The target, a bacterial DsrE family protein: MTKQVSDSIFIIWSSSDPEVAHNLALMYGHNAMSQNWWKRVRFIIWGPSAKLTAEDIDIQIKIKEMMASGVDVWACRACSENYDVSDELESLGINVLFVGKPVTEMLKSGWRQLTF

The starting binder, a nanobody (VHH): EVQLLESGGGEVQPGGSLRLSCAASGFTFSTYAMSWYRQAPGKQREWVSTITTSDLAVYAESVKGRFTISRDNAKNTLYLQMSSLRAEDTAVYYCAALDKKTSKSSLTTEKSYDYWGQGTLVTVKP

Folding the sequences together gives this model.
Amino acid sequence: MTKQVSDSIFIIWSSSDPEVAHNLALMYGHNAMSQNWWKRVRFIIWGPSAKLTAEDIDIQIKIKEMMASGVDVWACRACSENYDVSDELESLGINVLFVGKPVTEMLKSGWRQLTF
Amino acid sequence: EVQLLESGGGEVQPGGSLRLSCAASGFTFSTYAMSWYRQAPGKQREWVSTITTSDLAVYAESVKGRFTISRDNAKNTLYLQMSSLRAEDTAVYYCAALDKKTSKSSLTTEKSYDYWGQGTLVTVKP
């Protein structure tokens, strides 16, 4: 039996803790792309992290740098609307959409996944 | 009294270079994220670049690789080095300051910014 090696990872970032953002989620997401560990990196802001993003300029800068390195940054529309931060996230260039179906498709198609 | 005073604008040929400066006073410069915005005639003001208090810089896609933002906290001065200038870079360039304290904000949204300069005109001739 042969395991298929995936070139694609998606990262779910949910925690509202700024230390998780800086030391885990944003660090791995940026390095994963900038160090060429993966051909595709998708970073999904899903949960209270959406509110944290709209409140913390240092995080916004790190997200913009991740995007500039080629990371695909998404945010959950339901969460962003619940926290009333959709405009702020969209203004940063983040793709705000309903993520449930695309996440399901990525899991079924063999993307690797980390959650923070 | 807070002031942000831009300078260095002027006329330049396509492919040319300019360096803009923004002298800040009346607030603690080193604790603010600093940005450049620009407004072409008849258009909305658009974000160009931001530099954080720790010198992390980000750029709009339209200027990436051609513009470099920097800051000198000892001189309370923000800079924008522009190169490979194009006609579409013609605009009034504004310096803006954003306090990193939390409230709902976005570095790319004008209303998030606490202080604005008067602007300096950059004209790239056809």
């Amino acid at each position: 039996m042969t395991k298929q090696v995936s070139d694609s990872i998606f990262i779910i970032w949910s925690s509202s803790d700024p230390e998780v953002a800086h030391n885990l989620a944003l660090m791995y997401g940026h390095n994963a792309m900038s160090q060429n560990w993966w051909k595709r990196v998708r970073f999904i802001i899903w949960g209270p992290s959406a509110k944290l993003t709209a409140e913390d300029i240092d995080i916004q800068i790190k997200i913009k740098e991740m995007m500039a390195s080629g990371v695909d940054v998404w945010a959950c529309r339901a969460c962003s609307e619940n926290y009333d931060v959709s405009d702020e996230l969209e203004s940063l260039g983040i793709n705000v959409l309903f993520v449930g179906k695309p996440v399901t498709e990525m899991l079924k198609s063999g993307w690797r996944q980390l959650t923070f | 009294e807070v002031q942000l005073l831009e300078s260095g604008g002027g006329e330049v040929q396509p492919g040319g270079s300019l360096r803009l400066s923004c002298a800040a006073s009346g607030f603690t410069f080193s604790t603010y994220a600093m940005s450049w915005y620009r407004q072409a005639p008849g258009k909305q003001r658009e974000w160009v670049s931001t530099i954080t208090t720790s010198d992390l810089a980000v750029y709009a896609e339209s200027v990436k690789g051609r513009f470099t933002i920097s800051r000198d906290n000892a001189k309370n001065t923000l800079y924008l080095q522009m190169s490979s200038l194009r006609a579409e870079d013609t605009a009034v360039y504004y310096c803006a300051a954003l306090d990193k304290k939390t409230s709902k904000s976005s570095l790319t949204t004008e209303k998030s910014y606490d202080y604005w300069g008067q602007g300096t005109l950059v004209t790239v001739k056809p």

The site is mostly helical. On the target, I57, I61 and L92 offer hydrophobic surface among polar and charged residues such as D58, Q60, K64, D84, E88 and S91. The binder meets it with CDR2, CDR3 and framework residue W47. Numbering runs sequentially along each chain, without an antibody scheme.

All structures here are models, and every effect on binding is computed from them rather than measured. Each variant makes one replacement in the running best, initially the starting binder.

We begin in CDR2 with A to T at position 57, where the alanine only grazes target E65. Computed for this replacement: essentially unaltered binding. The threonine brushes target I61 and E65, while binder L56 gains contact with target D58 and binder T50 loses target I61. The position is probably too peripheral to matter much, and alanine stays.

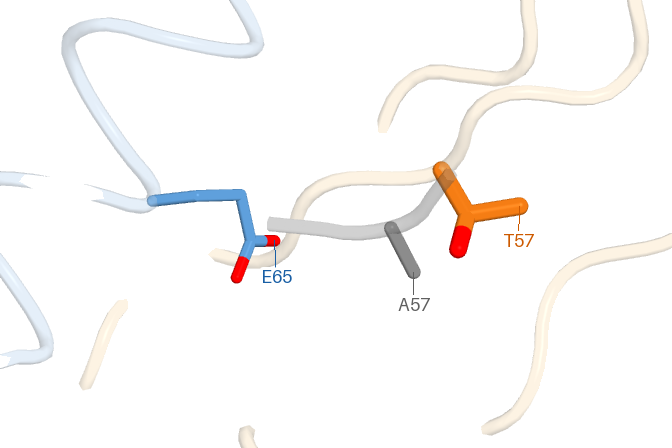
A to T at position 57 beside target E65, with the old side chain gray, the new one orange and target residues blue. Throughout, dashed lines are the polar contacts of just the one model drawn; the text counts only contacts that most of the models share.

In CDR3, take S to M at position 105. The serine's backbone hydrogen-bonds to target Q60 and to the backbone of target A54. The predicted interaction suffers badly. The variant cannot be placed reliably, so its contacts are unknown, but a backbone lying this close to the target may leave no room for a long side chain.

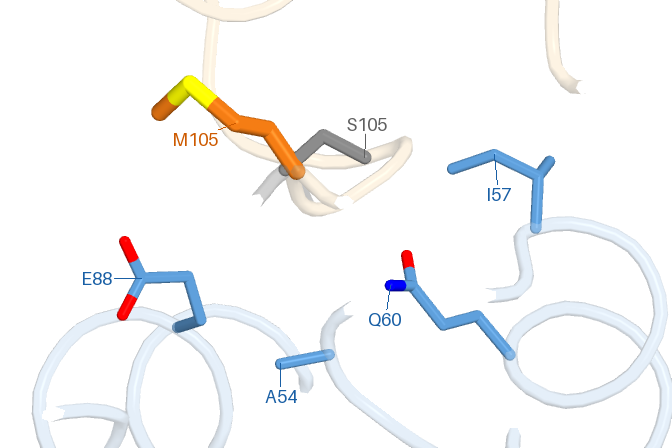
S to M at position 105, overlaid on the earlier pose, with target A54, I57, Q60 and E88.

Next is V to T at position 58, whose valine rests against target I61 and K64. With this replacement, the modelled association deteriorates sharply, and no dependable pose emerges. Threonine has nearly the shape of valine, so the likely cost is a hydroxyl where hydrophobic packing calls for a methyl group.

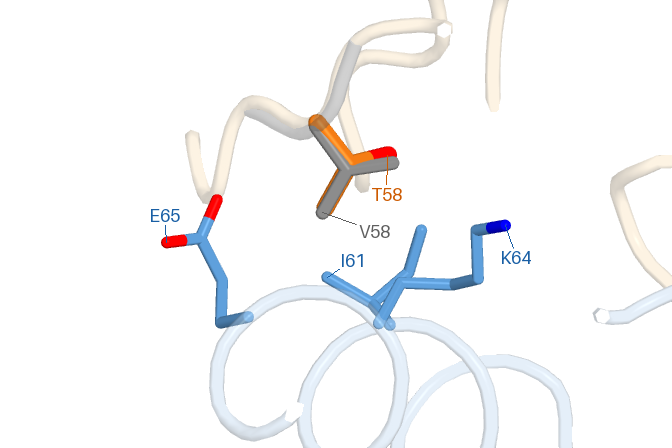
V to T at position 58, overlaid on the earlier pose, with target I61, K64 and E65.

Consider K to I at position 104. The lysine forms a salt bridge with target D84, hydrogen-bonds to its backbone and lies against target V85 and E88. Binding is computed to be weaker. The pose shifts: the isoleucine meets target I61, its backbone bonds to target Q60, and binder T52 bonds to target D58, but binder W47, T50 and T52 lose their packing. The lysine's charge probably helps hold the binder in register.

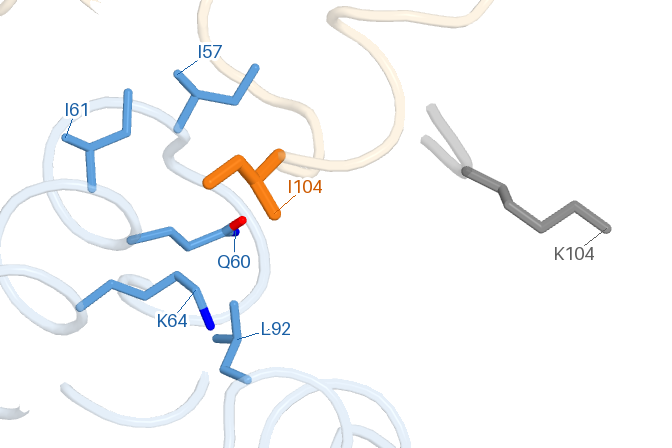
K to I at position 104, the old binder overlaid on the new pose, with target I57, Q60, I61, K64 and L92.

S to K at position 106 replaces a serine that touches target E88 and hydrogen-bonds to target S91. The interaction is predicted to suffer greatly, and the model settles on no clear arrangement. Although lysine could in principle pair with target E88, the spot may need something small and polar.

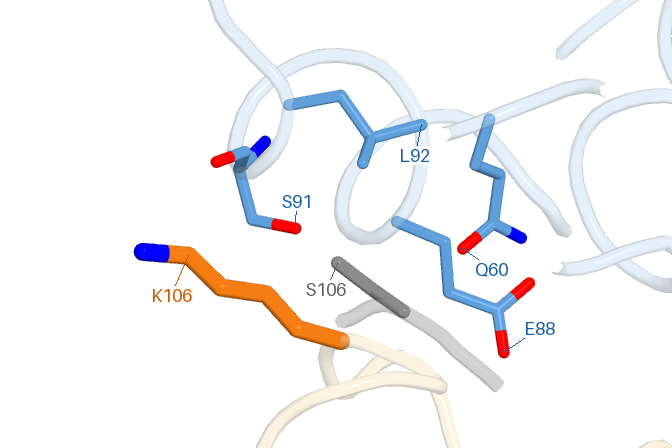
S to K at position 106, with target Q60, E88, S91 and L92.

Now take L to T at position 107. The leucine nestles against target Q60, I61 and L92, and its backbone bonds to that glutamine. The computed association deteriorates severely, leaving no trustworthy contacts to read. Threonine is presumably too short and polar to fill this hydrophobic patch.

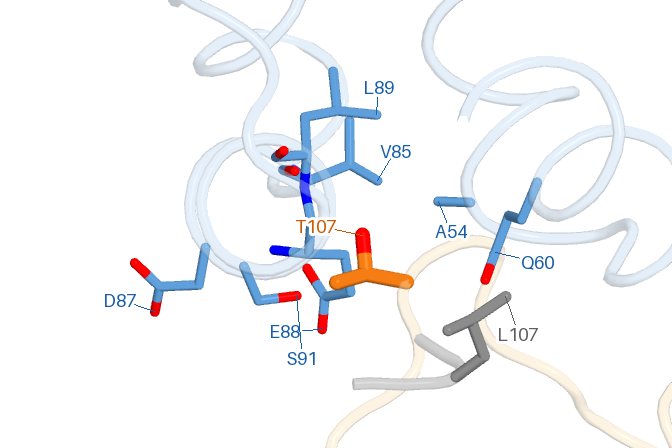
L to T at position 107, overlaid on the earlier pose, with target residues including A54, Q60, E88 and S91.

L to I at position 98 alters a side chain that leans on target I57. Computed for this replacement: much tighter binding, and the variant becomes the running best. The isoleucine still meets target I57, while new backbone hydrogen bonds join binder K100 to target I57 and binder T102 to target E55. Binder K104 shifts its packing from target V85 to D84. Branching nearer the backbone may settle CDR3 into a better-fitting shape.

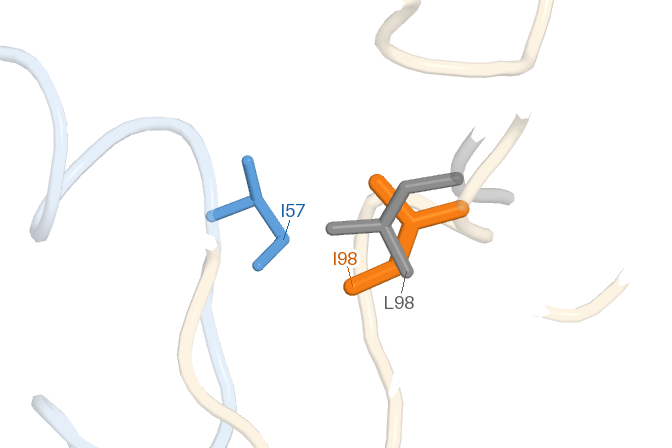
L to I at position 98, with target I57.

With I98 carried forward, S to V at position 106 removes the serine that contacts target E88 and S91. The predicted interaction suffers. Valine packs against target A54, Q60, E88 and L92, but the hydrogen bond to S91 goes, as do the backbone bonds just gained by binder K100 and T102. Added packing apparently cannot repay these losses, even with a new salt bridge from binder K104 to target E88.

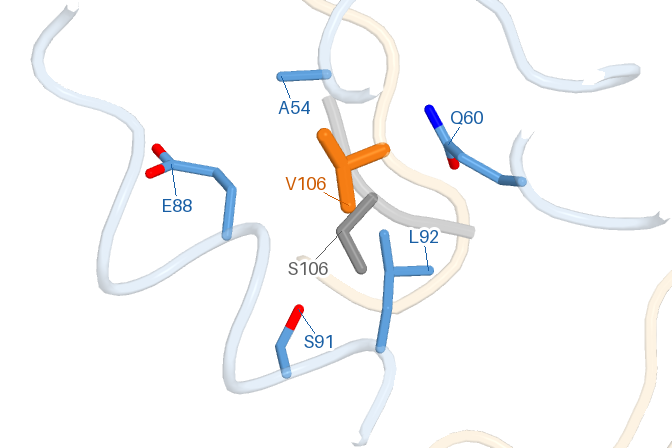
S to V at position 106, with target A54, Q60, E88, S91 and L92.

K to V at position 100 replaces a lysine with a salt bridge to target D58 and a backbone bond to target I57. The modelled association deteriorates steeply, and the binder's placement becomes uncertain. Loss of the charge pairing is a plausible cause, though valine may also distort the loop.

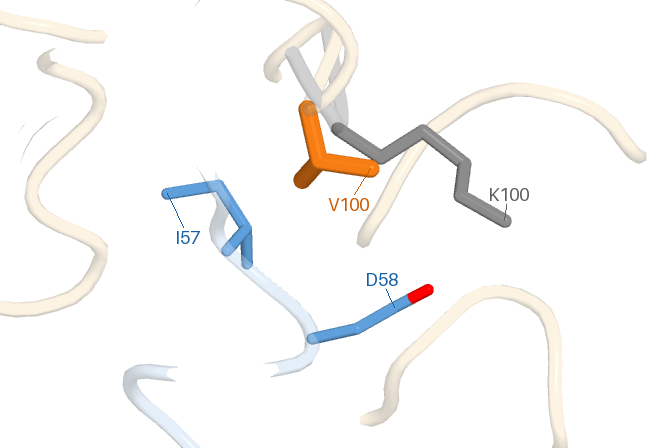
K to V at position 100, overlaid on the earlier pose, with target I57 and D58.

Return to the serine beside target E88 and S91, with S to P at position 106. Predicted binding is far weaker, with no reliable structure for the complex. Proline lacks the hydroxyl and restricts the backbone, and either could unseat this stretch of CDR3.

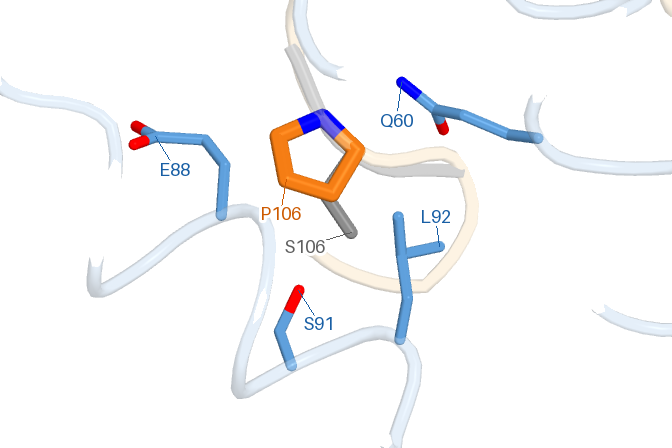
S to P at position 106, overlaid on the earlier pose, with target Q60, E88, S91 and L92.

S to R at position 106 changes the same partner of target E88 and S91. The computed interaction suffers heavily, and again no pose is convincing. As with lysine, a nearby glutamate seems insufficient to make a long cation fit where serine sits.

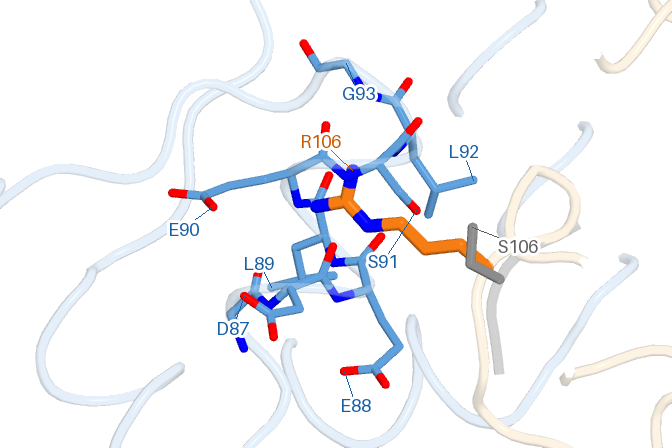
S to R at position 106, overlaid on the earlier pose, with target S86 through G93.

In T to G at position 108, the outgoing threonine touches target K64 and hydrogen-bonds to both the side chain and backbone of target S91. The association is predicted to deteriorate greatly. Glycine only skims target S91 and L92. The lost hydrogen bonds, perhaps with added loop flexibility, are the likely reason.

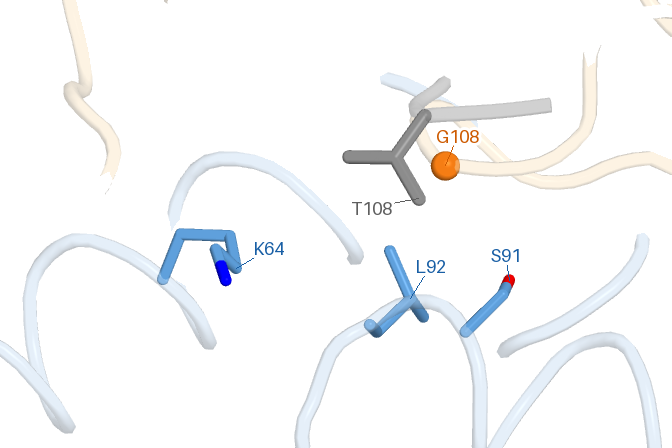
T to G at position 108, with target K64, S91 and L92.

Back in CDR2, T to I at position 50 changes a residue lying against target I61. Computed for this replacement: about the same binding. Isoleucine keeps that contact and adds no other, suggesting that extra hydrophobicity buys little here. The running best retains threonine.

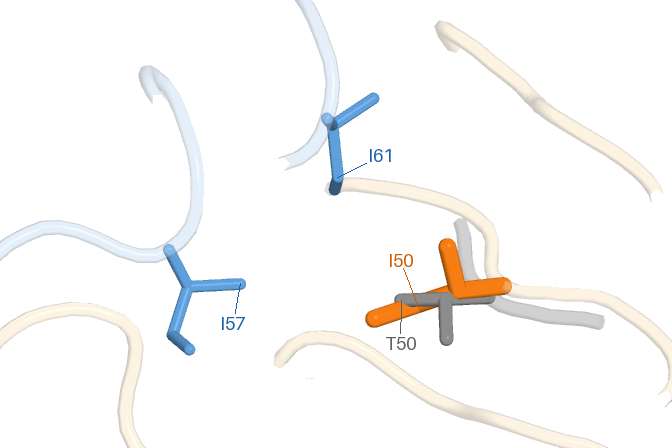
T to I at position 50, with target I57 and I61.

T to S at position 52 takes a methyl group from another residue that packs against target I61. The predicted interaction benefits, making this variant the running best. Serine sits at the edge of contact with target D58 and I61, but binder L56 now reaches target E65, and the binder's own K64 hydrogen-bonds to the backbone of target A68. The smaller side chain may let the surrounding surface seat more closely.

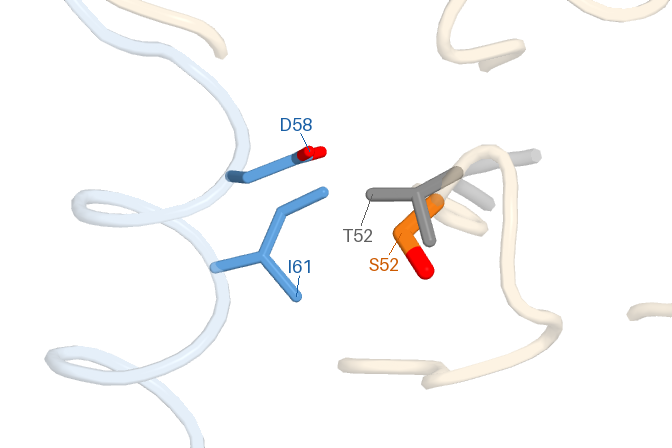
T to S at position 52, with target D58 and I61.

On the binder carrying S52 and I98, consider T to F at position 102. The threonine contacts target E55 and I57 and shares a backbone hydrogen bond with the former. The modelled association holds, and the running best is unchanged. Phenylalanine hardly meets target E55, and the backbone bonds at binder positions 100 and 102 disappear, while binder S52 packs against target I61. These contacts do not explain why so little changes.

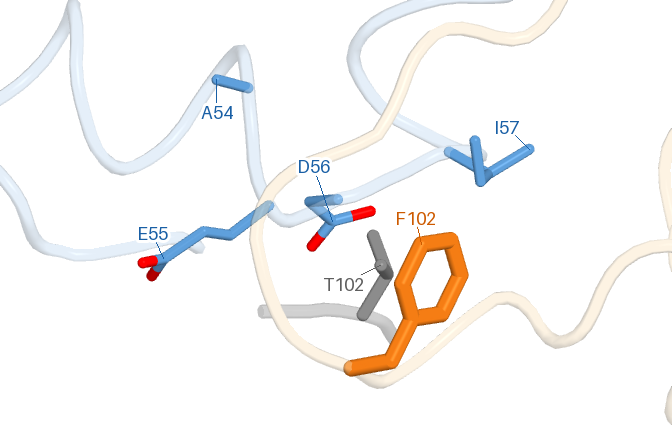
T to F at position 102, with target A54, E55, D56 and I57.

T to G at position 108 recurs in this newer background, where the threonine still hydrogen-bonds to target S91. Binding is computed to be weaker, though by less than before. Glycine again makes only glancing contact with target S91 and L92, which supports a role for the threonine's hydrogen bonds.

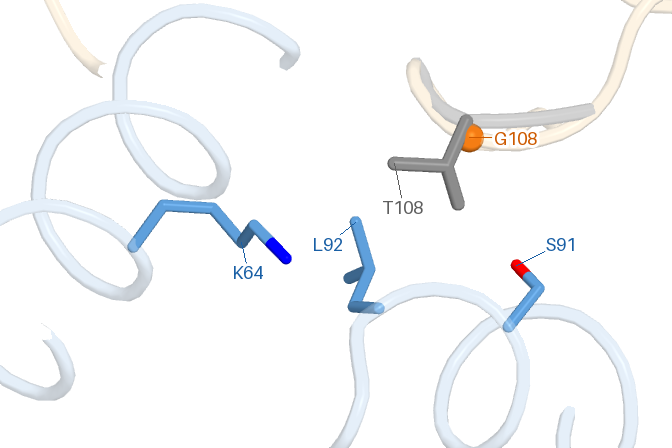
T to G at position 108, with target K64, S91 and L92.

I to F at position 98 puts an aromatic ring where isoleucine meets target I57. The predicted interaction suffers. Phenylalanine keeps that contact and binder A33 joins it, but binder L56, K64 and K100 lose, respectively, their packing with target E65 and their bonds to target A68 and I57. The bulkier ring probably nudges other parts of the interface out of place.

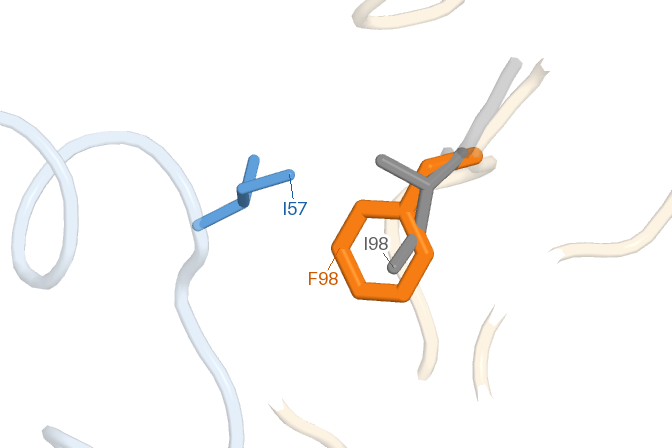
I to F at position 98, with target I57.

The best design overall combines T to S at position 52 with L to I at position 98, and is predicted to bind far more tightly than the start.

Its sequence: EVQLLESGGGEVQPGGSLRLSCAASGFTFSTYAMSWYRQAPGKQREWVSTISTSDLAVYAESVKGRFTISRDNAKNTLYLQMSSLRAEDTAVYYCAAIDKKTSKSSLTTEKSYDYWGQGTLVTVKP

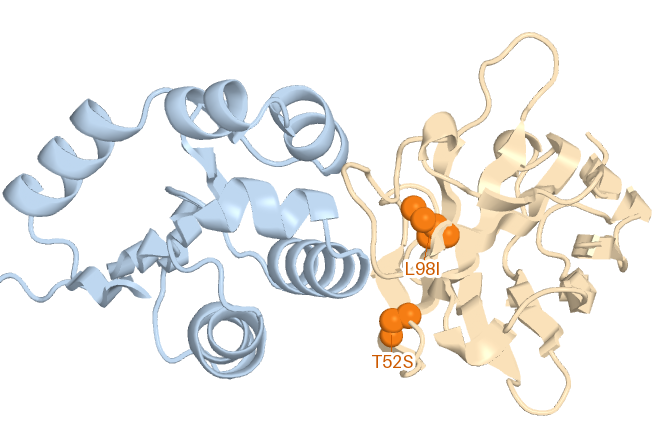
The whole final complex, with the target pale blue, the binder pale orange and side chains that differ from the start as orange spheres.

For this target, the predictions favor a closely fitted CDR3. On the binder, that means isoleucine at 98, ahead of leucine or phenylalanine, against target I57, and leucine at 107 against target I61 and L92. It means lysines at 100 and 104 facing target D58 and D84, a small serine at 105 where the backbones meet, and hydroxyl side chains at 106 and 108 for target S91. In CDR2, they favor hydrophobic valine at 58 and the smaller serine at 52, while binder positions 50, 57 and, in CDR3, 102 tolerate the replacements tried. They argue against long side chains at 105 or 106, valine or proline at 106, glycine at 108, threonine at 58 or 107, and trading the lysine at 100 or 104 for a hydrophobic residue.